Engineer: The site on this thioredoxin family protein from Actinomycetes is mostly loops, with hydrophobic side chains interspersed among serines and basic residues. How can a nanobody cover the greasy parts while satisfying the polar groups beside them?

The target is: MEIVVLTVPDCPHAPLLEEHLSRAMADVGLDGPIVRRTVNSAEDARLRGMRGSPTLLVDGVDPFAVAGMPVSVSCRVQKVPSVAALRQVLRRKSASGDPIPGQQVTVHASSTT

The starting nanobody is: QVQLVESGGGSVQAGGSLRLSCAASGNTDLIFAMGWFRQAPGKEREGVAALPWFSGDPYYADSVKGRFTVSLDNAKNTVYLQMNSLKPEDTALYYCAAGDDPRDKNLLRPSSYKYWGQGTQVTVSA

Structure prediction before any mutation:
Amino acid sequence: MEIVVLTVPDCPHAPLLEEHLSRAMADVGLDGPIVRRTVNSAEDARLRGMRGSPTLLVDGVDPFAVAGMPVSVSCRVQKVPSVAALRQVLRRKSASGDPIPGQQVTVHASSTT
Amino acid sequence: QVQLVESGGGSVQAGGSLRLSCAASGNTDLIFAMGWFRQAPGKEREGVAALPWFSGDPYYADSVKGRFTVSLDNAKNTVYLQMNSLKPEDTALYYCAAGDDPRDKNLLRPSSYKYWGQGTQVTVSA
């Protein structure tokens, strides 16, 4: 699992996101680096799908992206995602056997064939 | 579960202002966005404004852009809708909504939201 935080220079919100993300990763048993990547232009933001600083990418996908939201290099956050919200995002992405998130009731009846 | 309580509705003359409030409680740690919707009698519920909590700017319907402003008091988990330059066509029952899954959602669509308040009436007389 690849974890990338996109940020713009001097944006103060990335450290808090990374702190919450580190705690959520530990809670779900993920080891690995959080890669911080600086975005320096609107063109780079467009290519990487940055919709504001910071942006989280999990295996190249922003789990908080909404339809129609434009790319942006603005350093704006109303509220950094909670550790609980990040745990849910990571649990949805970490499974290789395709378990249904939050629905683990029939594991023995369904091998993923 | 999330509970949403709206307040601040009322009657006002055209050109006037009202401020709606929506207080969120319960499992608010999972909220990604909150939105305001309205429904006039005999019409479909329509999106008015939405505020993503993580990264991004507020959204507005074209019919209210420049007149309405959405904001968040993070400490109180309360979203406000400041409605200025009100018109009779703004008359509707206004709803607050909260969503916990942003993926590929249009934040001005009712189907994007899981939790809803009971609504507060706004009436604008000519």
């Amino acid at each position: 699992m690849e974890i990338v935080v996109l940020t713009v220079p001097d944006c103060p919100h990335a450290p808090l996101l990374e702190e919450h993300l580190s705690r959520a990763m530990a809670d779900v048993g993920l080891d690995g680096p959080i890669v911080r990547r600086t975005v320096n232009s609107a063109e780079d933001a467009r290519l990487r799908g940055m919709r504001g600083s910071p942006t989280l990418l999990v295996d190249g996908v922003d789990p908080f992206a909404v339809a129609g939201m434009p790319v942006s290099v603005s350093c704006r956050v109303q509220k950094v995602p909670s550790v609980a919200a990040l745990r849910q995002v990571l649990r949805r992405k970490s499974a290789s056997g395709d378990p249904i998130p939050g629905q683990q009731v029939t594991v023995h009846a369904s091998s993923t064939t | 579960q999330v509970q949403l309580v709206e307040s601040g509705g009322g009657s006002v003359q055209a050109g006037g202002s009202l401020r709606l409030s929506c207080a969120a409680s319960g499992n608010t740690d999972l909220i990604f966005a909150m939105g305001w919707f309205r429904q006039a009698p005999g019409k479909e519920r329509e999106g008015v404004a939405a505020l993503p909590w993580f990264s991004g700017d507020p959204y507005y319907a074209d019919s209210v852009k420049g007149r309405f402003t959405v904001s968040l008091d993070n400490a109180k988990n309360t979203v406000y809708l400041q409605m200025n330059s009100l018109k009779p066509e703004d008359t509707a029952l206004y709803y607050c909504a909260a969503g916990d899954d942003p993926r590929d959602k249009n934040l001005l669509r009712p189907s994007s939201y899981k939790y809803w308040g009971q609504g507060t009436q706004v009436t604008v007389s000519a």

Analyst: It initially uses all its CDR loops, with CDR2 against the target's Pro54, Phe64 and Arg76 to Lys79, CDR1 reaching Ser82, and CDR3 beside Val66 and Ala67. Every structure and outcome here is computed, and none is measured. Numbering is sequential along each chain, with no antibody scheme. Each variant is compared with the parent sequence, meaning the best design so far.

Engineer: What do D57N and Y59H do together in CDR2?

Analyst: The variant ranks lower. In the parent, binder Asp57 forms a salt bridge with target Arg76, while Tyr59 lies against target Met69 and hydrogen-bonds to its backbone. Asparagine lacks the charge and histidine has less reach, so either could be responsible. No reliable pose emerges to tell them apart.

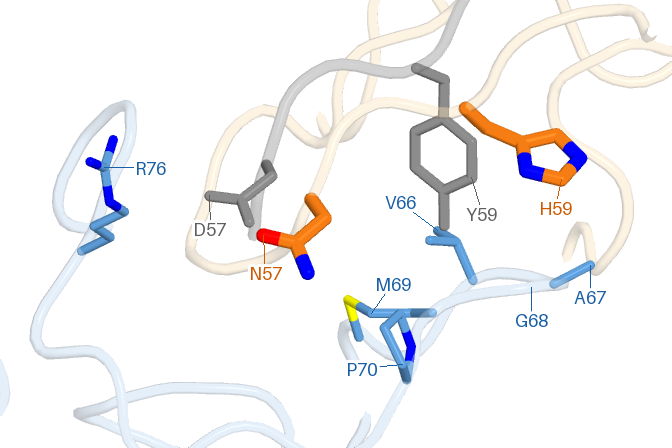
D57N and Y59H near target Met69 and Arg76, with old side chains gray, new ones orange and target residues blue. Each close-up shows one of several predicted models, with close polar atoms joined by dashes; the text follows the consensus of the predictions, so the two can differ.

Engineer: And P52V, in the same loop?

Analyst: Predicted affinity decreases sharply. Binder Pro52 rests on target Met69, and with valine the complex has no dependable placement. Both are nonpolar, so proline's constraint on the backbone may be what matters.

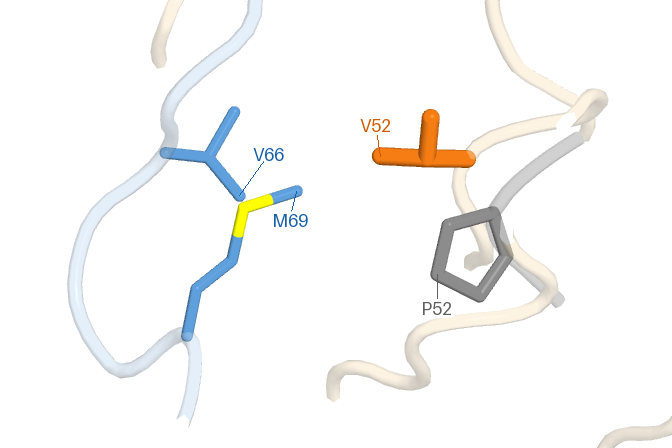
P52V with target Val66 and Met69.

Engineer: How does P102F fare in CDR3?

Analyst: It ranks about the same, and the parent stays. Binder Pro102 packs against target Phe64, whereas phenylalanine only grazes Ala65 and Val66. Binder Phe32 also loses its packing on Val66, and Pro52 and Tyr59 lose contacts with Met69. The contacts don't explain why those losses cost so little.

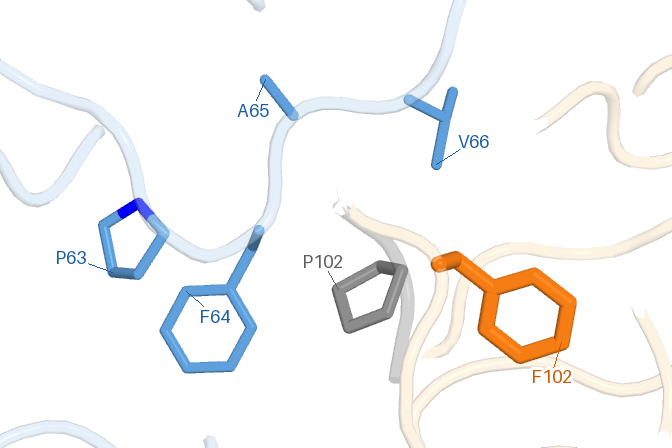
P102F with target Pro63 through Val66.

Engineer: What about L107Y, further along CDR3?

Analyst: It is much less likely to bind, by the model. Binder Leu107 sits against target Val66, and the tyrosine variant finds no convincing pose. A long, rigid ring with a hydroxyl may fit poorly at this aliphatic contact.

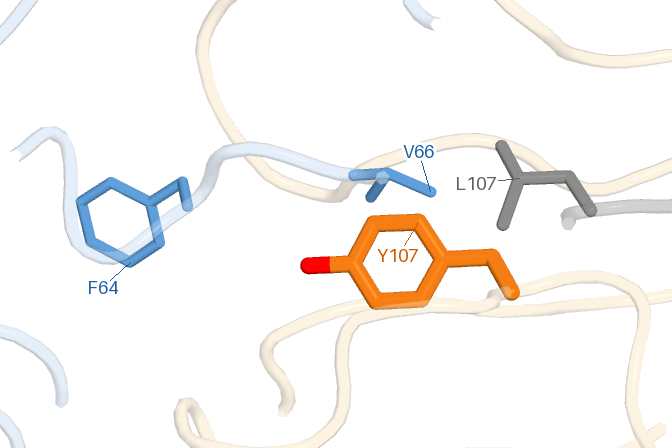
L107Y with target Phe64 and Val66.

Engineer: Take D29Y in CDR1 with R103E in CDR3.

Analyst: The pair is computed to be strongly unfavorable. Binder Asp29 touches target Ser82 and makes a backbone hydrogen bond to it, while Arg103 lies against the like-charged target Arg92. Glutamate could in principle relieve that repulsion, but the variant's pose is uncertain and the two effects cannot be separated.

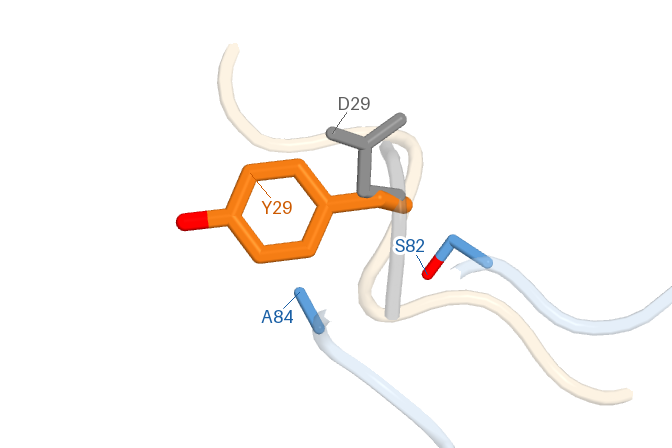
D29Y with target Ser82 and Ala84, the variant laid onto the earlier design's pose.

Engineer: What happens with F54L in CDR2?

Analyst: This variant ranks far lower. Binder Phe54 nestles among the target's Pro54, Phe64, Val77 and Pro81, and leucine yields no trustworthy pose. It is still hydrophobic, but probably fills this patch less well than a broad, flat ring.

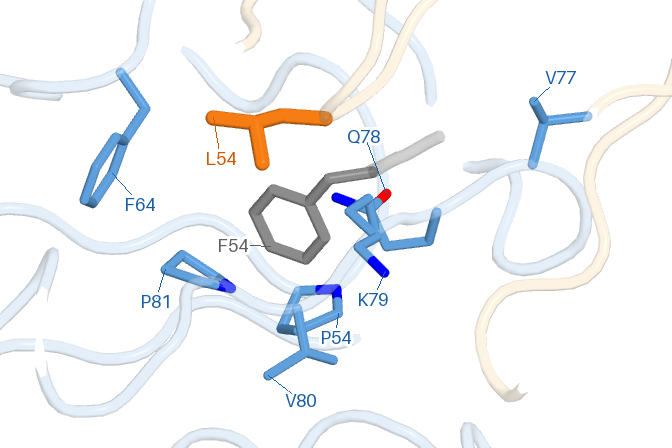
F54L with target Pro54, Phe64 and Val77 through Pro81.

Engineer: And L51G, D57S and P102L together?

Analyst: Predicted affinity decreases steeply. The swaps replace binder Leu51 against target Gln78, Asp57 paired with Arg76, and Pro102 against Phe64. Lost packing, lost charge or looser loops could each contribute, and the model cannot place the variant with confidence.

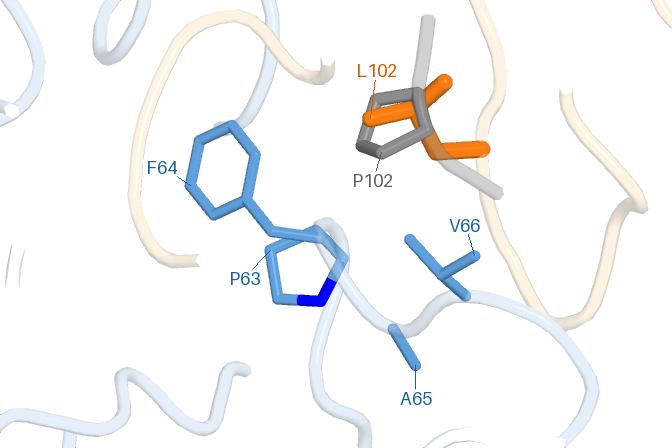
P102L with target Pro63 through Val66.

Engineer: How about F54Y with D104P?

Analyst: That combination is far less likely to bind, by the model, and its pose is unresolved. Tyrosine adds a hydroxyl where binder Phe54 meets hydrophobic target residues. Asp104 only brushes target Ala65 and Ala67, but proline could bend CDR3. Either explanation is plausible.

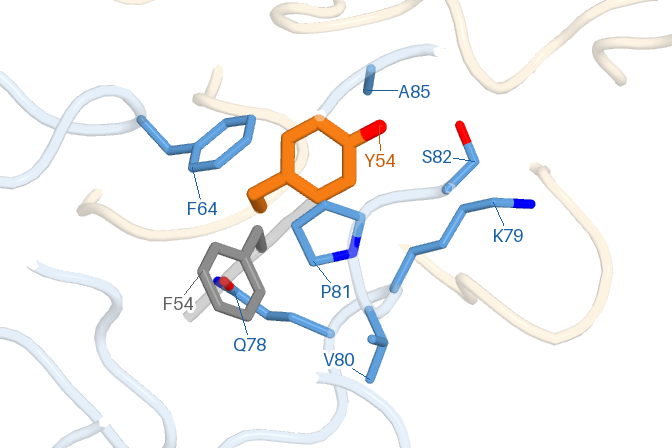
F54Y with target Phe64, Gln78 through Ser82, and Ala85.

Engineer: What comes of P102F, N106D and L107V, all in CDR3?

Analyst: The variant ranks far higher and becomes the parent sequence. Binder Phe102 packs on target Val66, where proline met Phe64, and makes a backbone-to-backbone hydrogen bond with Ala67. Val107 keeps leucine's Val66 contact and adds Met69. Asp106 has no lasting contact, where asparagine skimmed Ala67.

Elsewhere, binder Pro52 and Phe54 gain backbone hydrogen bonds to target Gln78, Asp29 trades its backbone bond to Ser82 for a side-chain one, and Leu30 leaves Ala84 and Ala85. Since P102F alone is about neutral, the gain seems to need one or both of its companions.

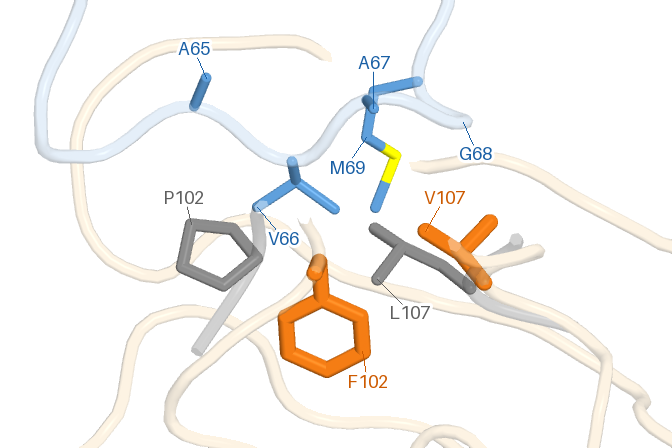
P102F and L107V with target Ala65 through Met69, the old binder laid onto the new pose.

Engineer: From that parent, what do A50W in CDR2 and D104Q in CDR3 do?

Analyst: Predicted affinity increases, and both are carried forward. Binder Trp50 barely reaches target Met69, just like alanine, and Gln104 grazes target Gly102 where aspartate grazed Ala67. Meanwhile, binder Val107 gains packing and a backbone hydrogen bond with Ala67. The benefit may be indirect, through how CDR3 sits, and neither swap can be credited alone.

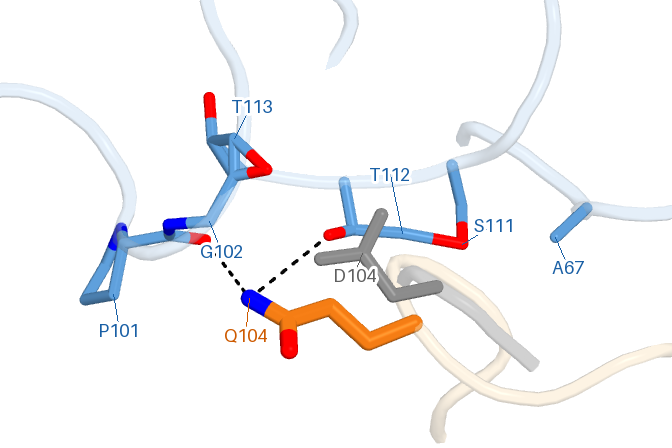
D104Q with target Ala67, Pro101, Gly102 and Ser111 through Thr113.

Engineer: What about W50A, F54W and D57E in CDR2?

Analyst: Together they are computed to be very unfavorable. Binder Ala50 loses the faint Met69 contact. Trp54 keeps target Phe64, Val80 and Pro81 and reaches Lys79 and Ala85, but gives up Leu17, Pro54, Val77 and the backbone bonds to Gln78. Asp57 hydrogen-bonds to target Ser72 and Ser74 in this parent, while Glu57 merely brushes Ser72 and Arg76. The pose shifts, perhaps because the larger side chains at 54 and 57 no longer fit.

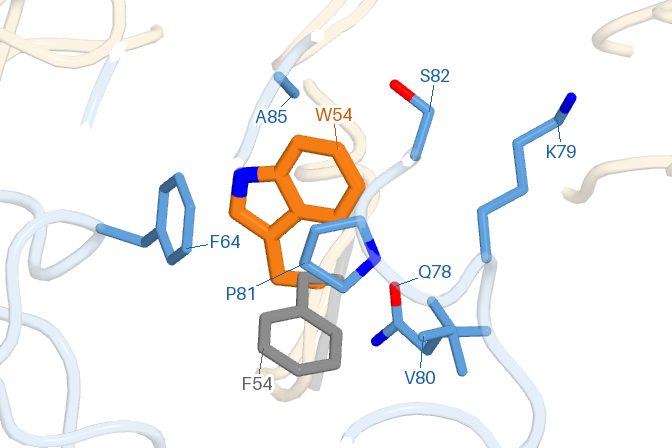
F54W with target Phe64, Gln78 through Ser82, and Ala85.

Engineer: And D57G with F102R?

Analyst: The variant ranks much lower, with no credible pose. Glycine cannot make binder Asp57's side-chain bonds to the target serines, and arginine puts a charge where Phe102 covers target Val66. Either change could undermine the fit.

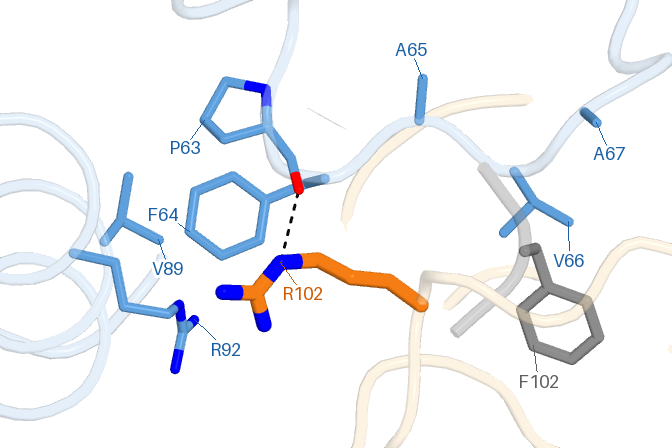
F102R with target Pro63 through Ala67, Val89 and Arg92.

Engineer: What does Q104R do alone?

Analyst: It makes the nanobody far less likely to bind, by the model. Binder Gln104 hardly touches target Gly102 and arginine has no stable contact, so local contacts don't explain it. The pose moves, however. Binder Ala33 leaves target Val66, Pro52 loses its bond to Gln78, and Asp29 reverts to a backbone bond with Ser82.

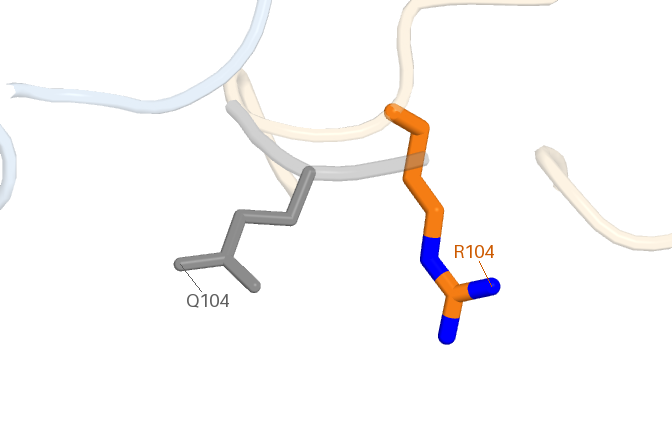
Q104R, with the old binder laid onto the new pose and no target residue close enough to be drawn.

Engineer: And D57K on its own?

Analyst: Predicted affinity decreases greatly. Binder Asp57's hydrogen bonds to target Ser72 and Ser74 give way to a lysine pressed against the positive Arg76. The pose shifts, again costing the Ala33 and Pro52 contacts. Lost hydrogen bonds and charge repulsion are the likely causes.

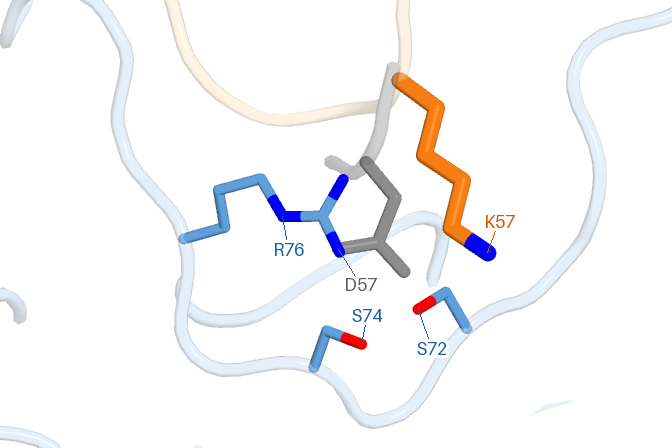
D57K with target Ser72, Ser74 and Arg76.

Engineer: How does F54L fare in the current parent?

Analyst: It ranks lower. Binder Leu54 retains target Leu17, Pro54, Phe64 and Pro81, with backbone bonds to Gln78 and Lys79, but misses phenylalanine's packing on Val77 and Val80. The pose shifts too. Here the model can place leucine, and the result supports the idea that it underfills the patch.

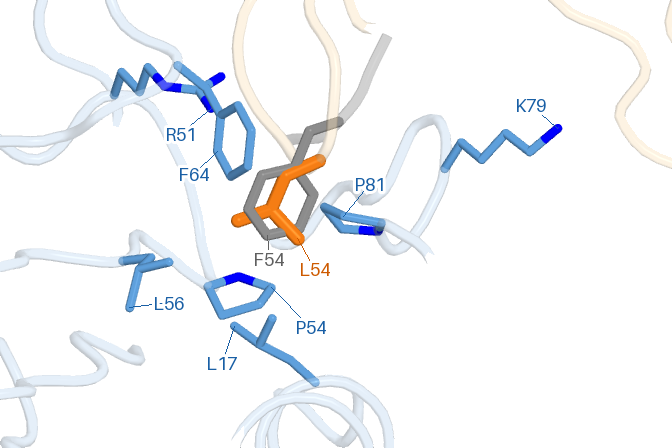
F54L with target Leu17, Arg51, Pro54, Leu56, Phe64, Lys79 and Pro81.

Engineer: What about D29F with R103K?

Analyst: The model finds them markedly unfavorable. Binder Phe29 keeps aspartate's packing on target Ala85 but loses the hydrogen bond to Ser82. Arg103 lies on target Ile100 near Arg92, whereas lysine only skims Asp62, Pro63, Ala65 and Ala67. Binder Phe54 also loses target Pro54 and Val77, and a new backbone bond from framework Asn74 to target Lys79 apparently cannot compensate. The cost can't be assigned to one swap.

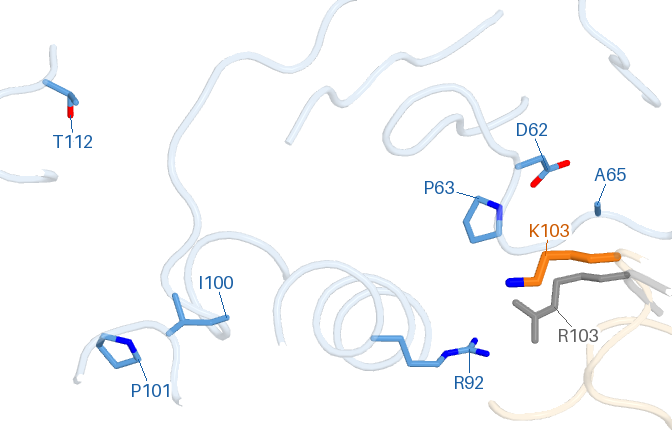
R103K with target Asp62, Pro63, Ala65, Arg92, Ile100, Pro101 and Thr112.

Engineer: And F32L in CDR1?

Analyst: It is more likely to bind, by the model, and is kept. Binder Leu32 packs against target Phe64, as phenylalanine does in the parent. The smaller side chain may fit more comfortably, though the contacts themselves offer no explanation.

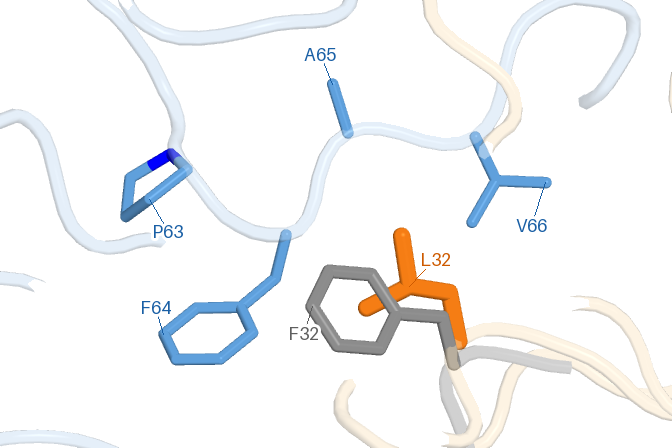
F32L with target Pro63 through Val66.

Engineer: Which design is best overall?

Analyst: The one carrying F32L, A50W, P102F, D104Q, N106D and L107V. It ranks far higher than the start, and its predicted interface is confident.

Its sequence is: QVQLVESGGGSVQAGGSLRLSCAASGNTDLILAMGWFRQAPGKEREGVAWLPWFSGDPYYADSVKGRFTVSLDNAKNTVYLQMNSLKPEDTALYYCAAGDDFRQKDVLRPSSYKYWGQGTQVTVSA

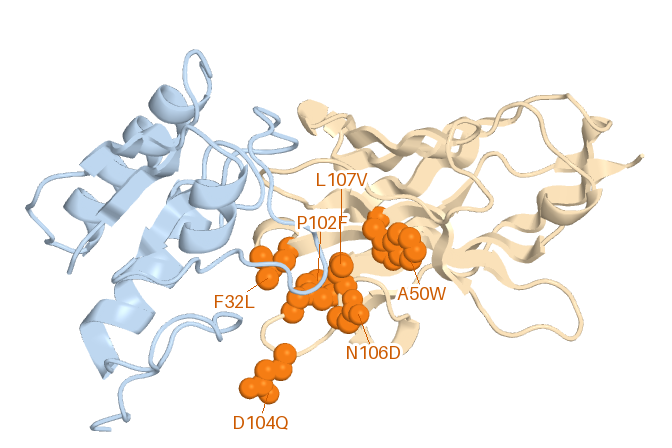
The whole final complex, with the target pale blue, the binder pale orange and side chains that differ from the start as orange spheres.

Engineer: So what does this target want from a binder?

Analyst: The predictions favor a CDR2 that combines hydrophobic fit with backbone pairing. Binder Phe54 fills the patch formed by target Leu17, Pro54, Phe64, Val77, Val80 and Pro81, while the loop's backbone bonds to Arg76, Gln78 and Lys79. Proline suits binder position 52, against Met69, and a short acidic side chain suits 57, by Ser74 and Arg76. Framework Asn74 and Asn77 add hydrogen bonds to target Lys79.

Along the target's Val66 to Met69, the predictions favor nonpolar side chains and backbone bonds to Ala67, supplied by binder Phe102 and Val107, which arrive together with Asp106. In CDR1 they favor leucine at 32 against target Phe64, and retain Asp29 bonded to Ser82.

The clearest swaps to avoid in the binder are valine at 52, leucine at 54, lysine at 57, arginine at 104 and tyrosine at 107. Tyrosine or tryptophan at 54 and aromatics at 29 also look doubtful, though they appear only alongside other swaps.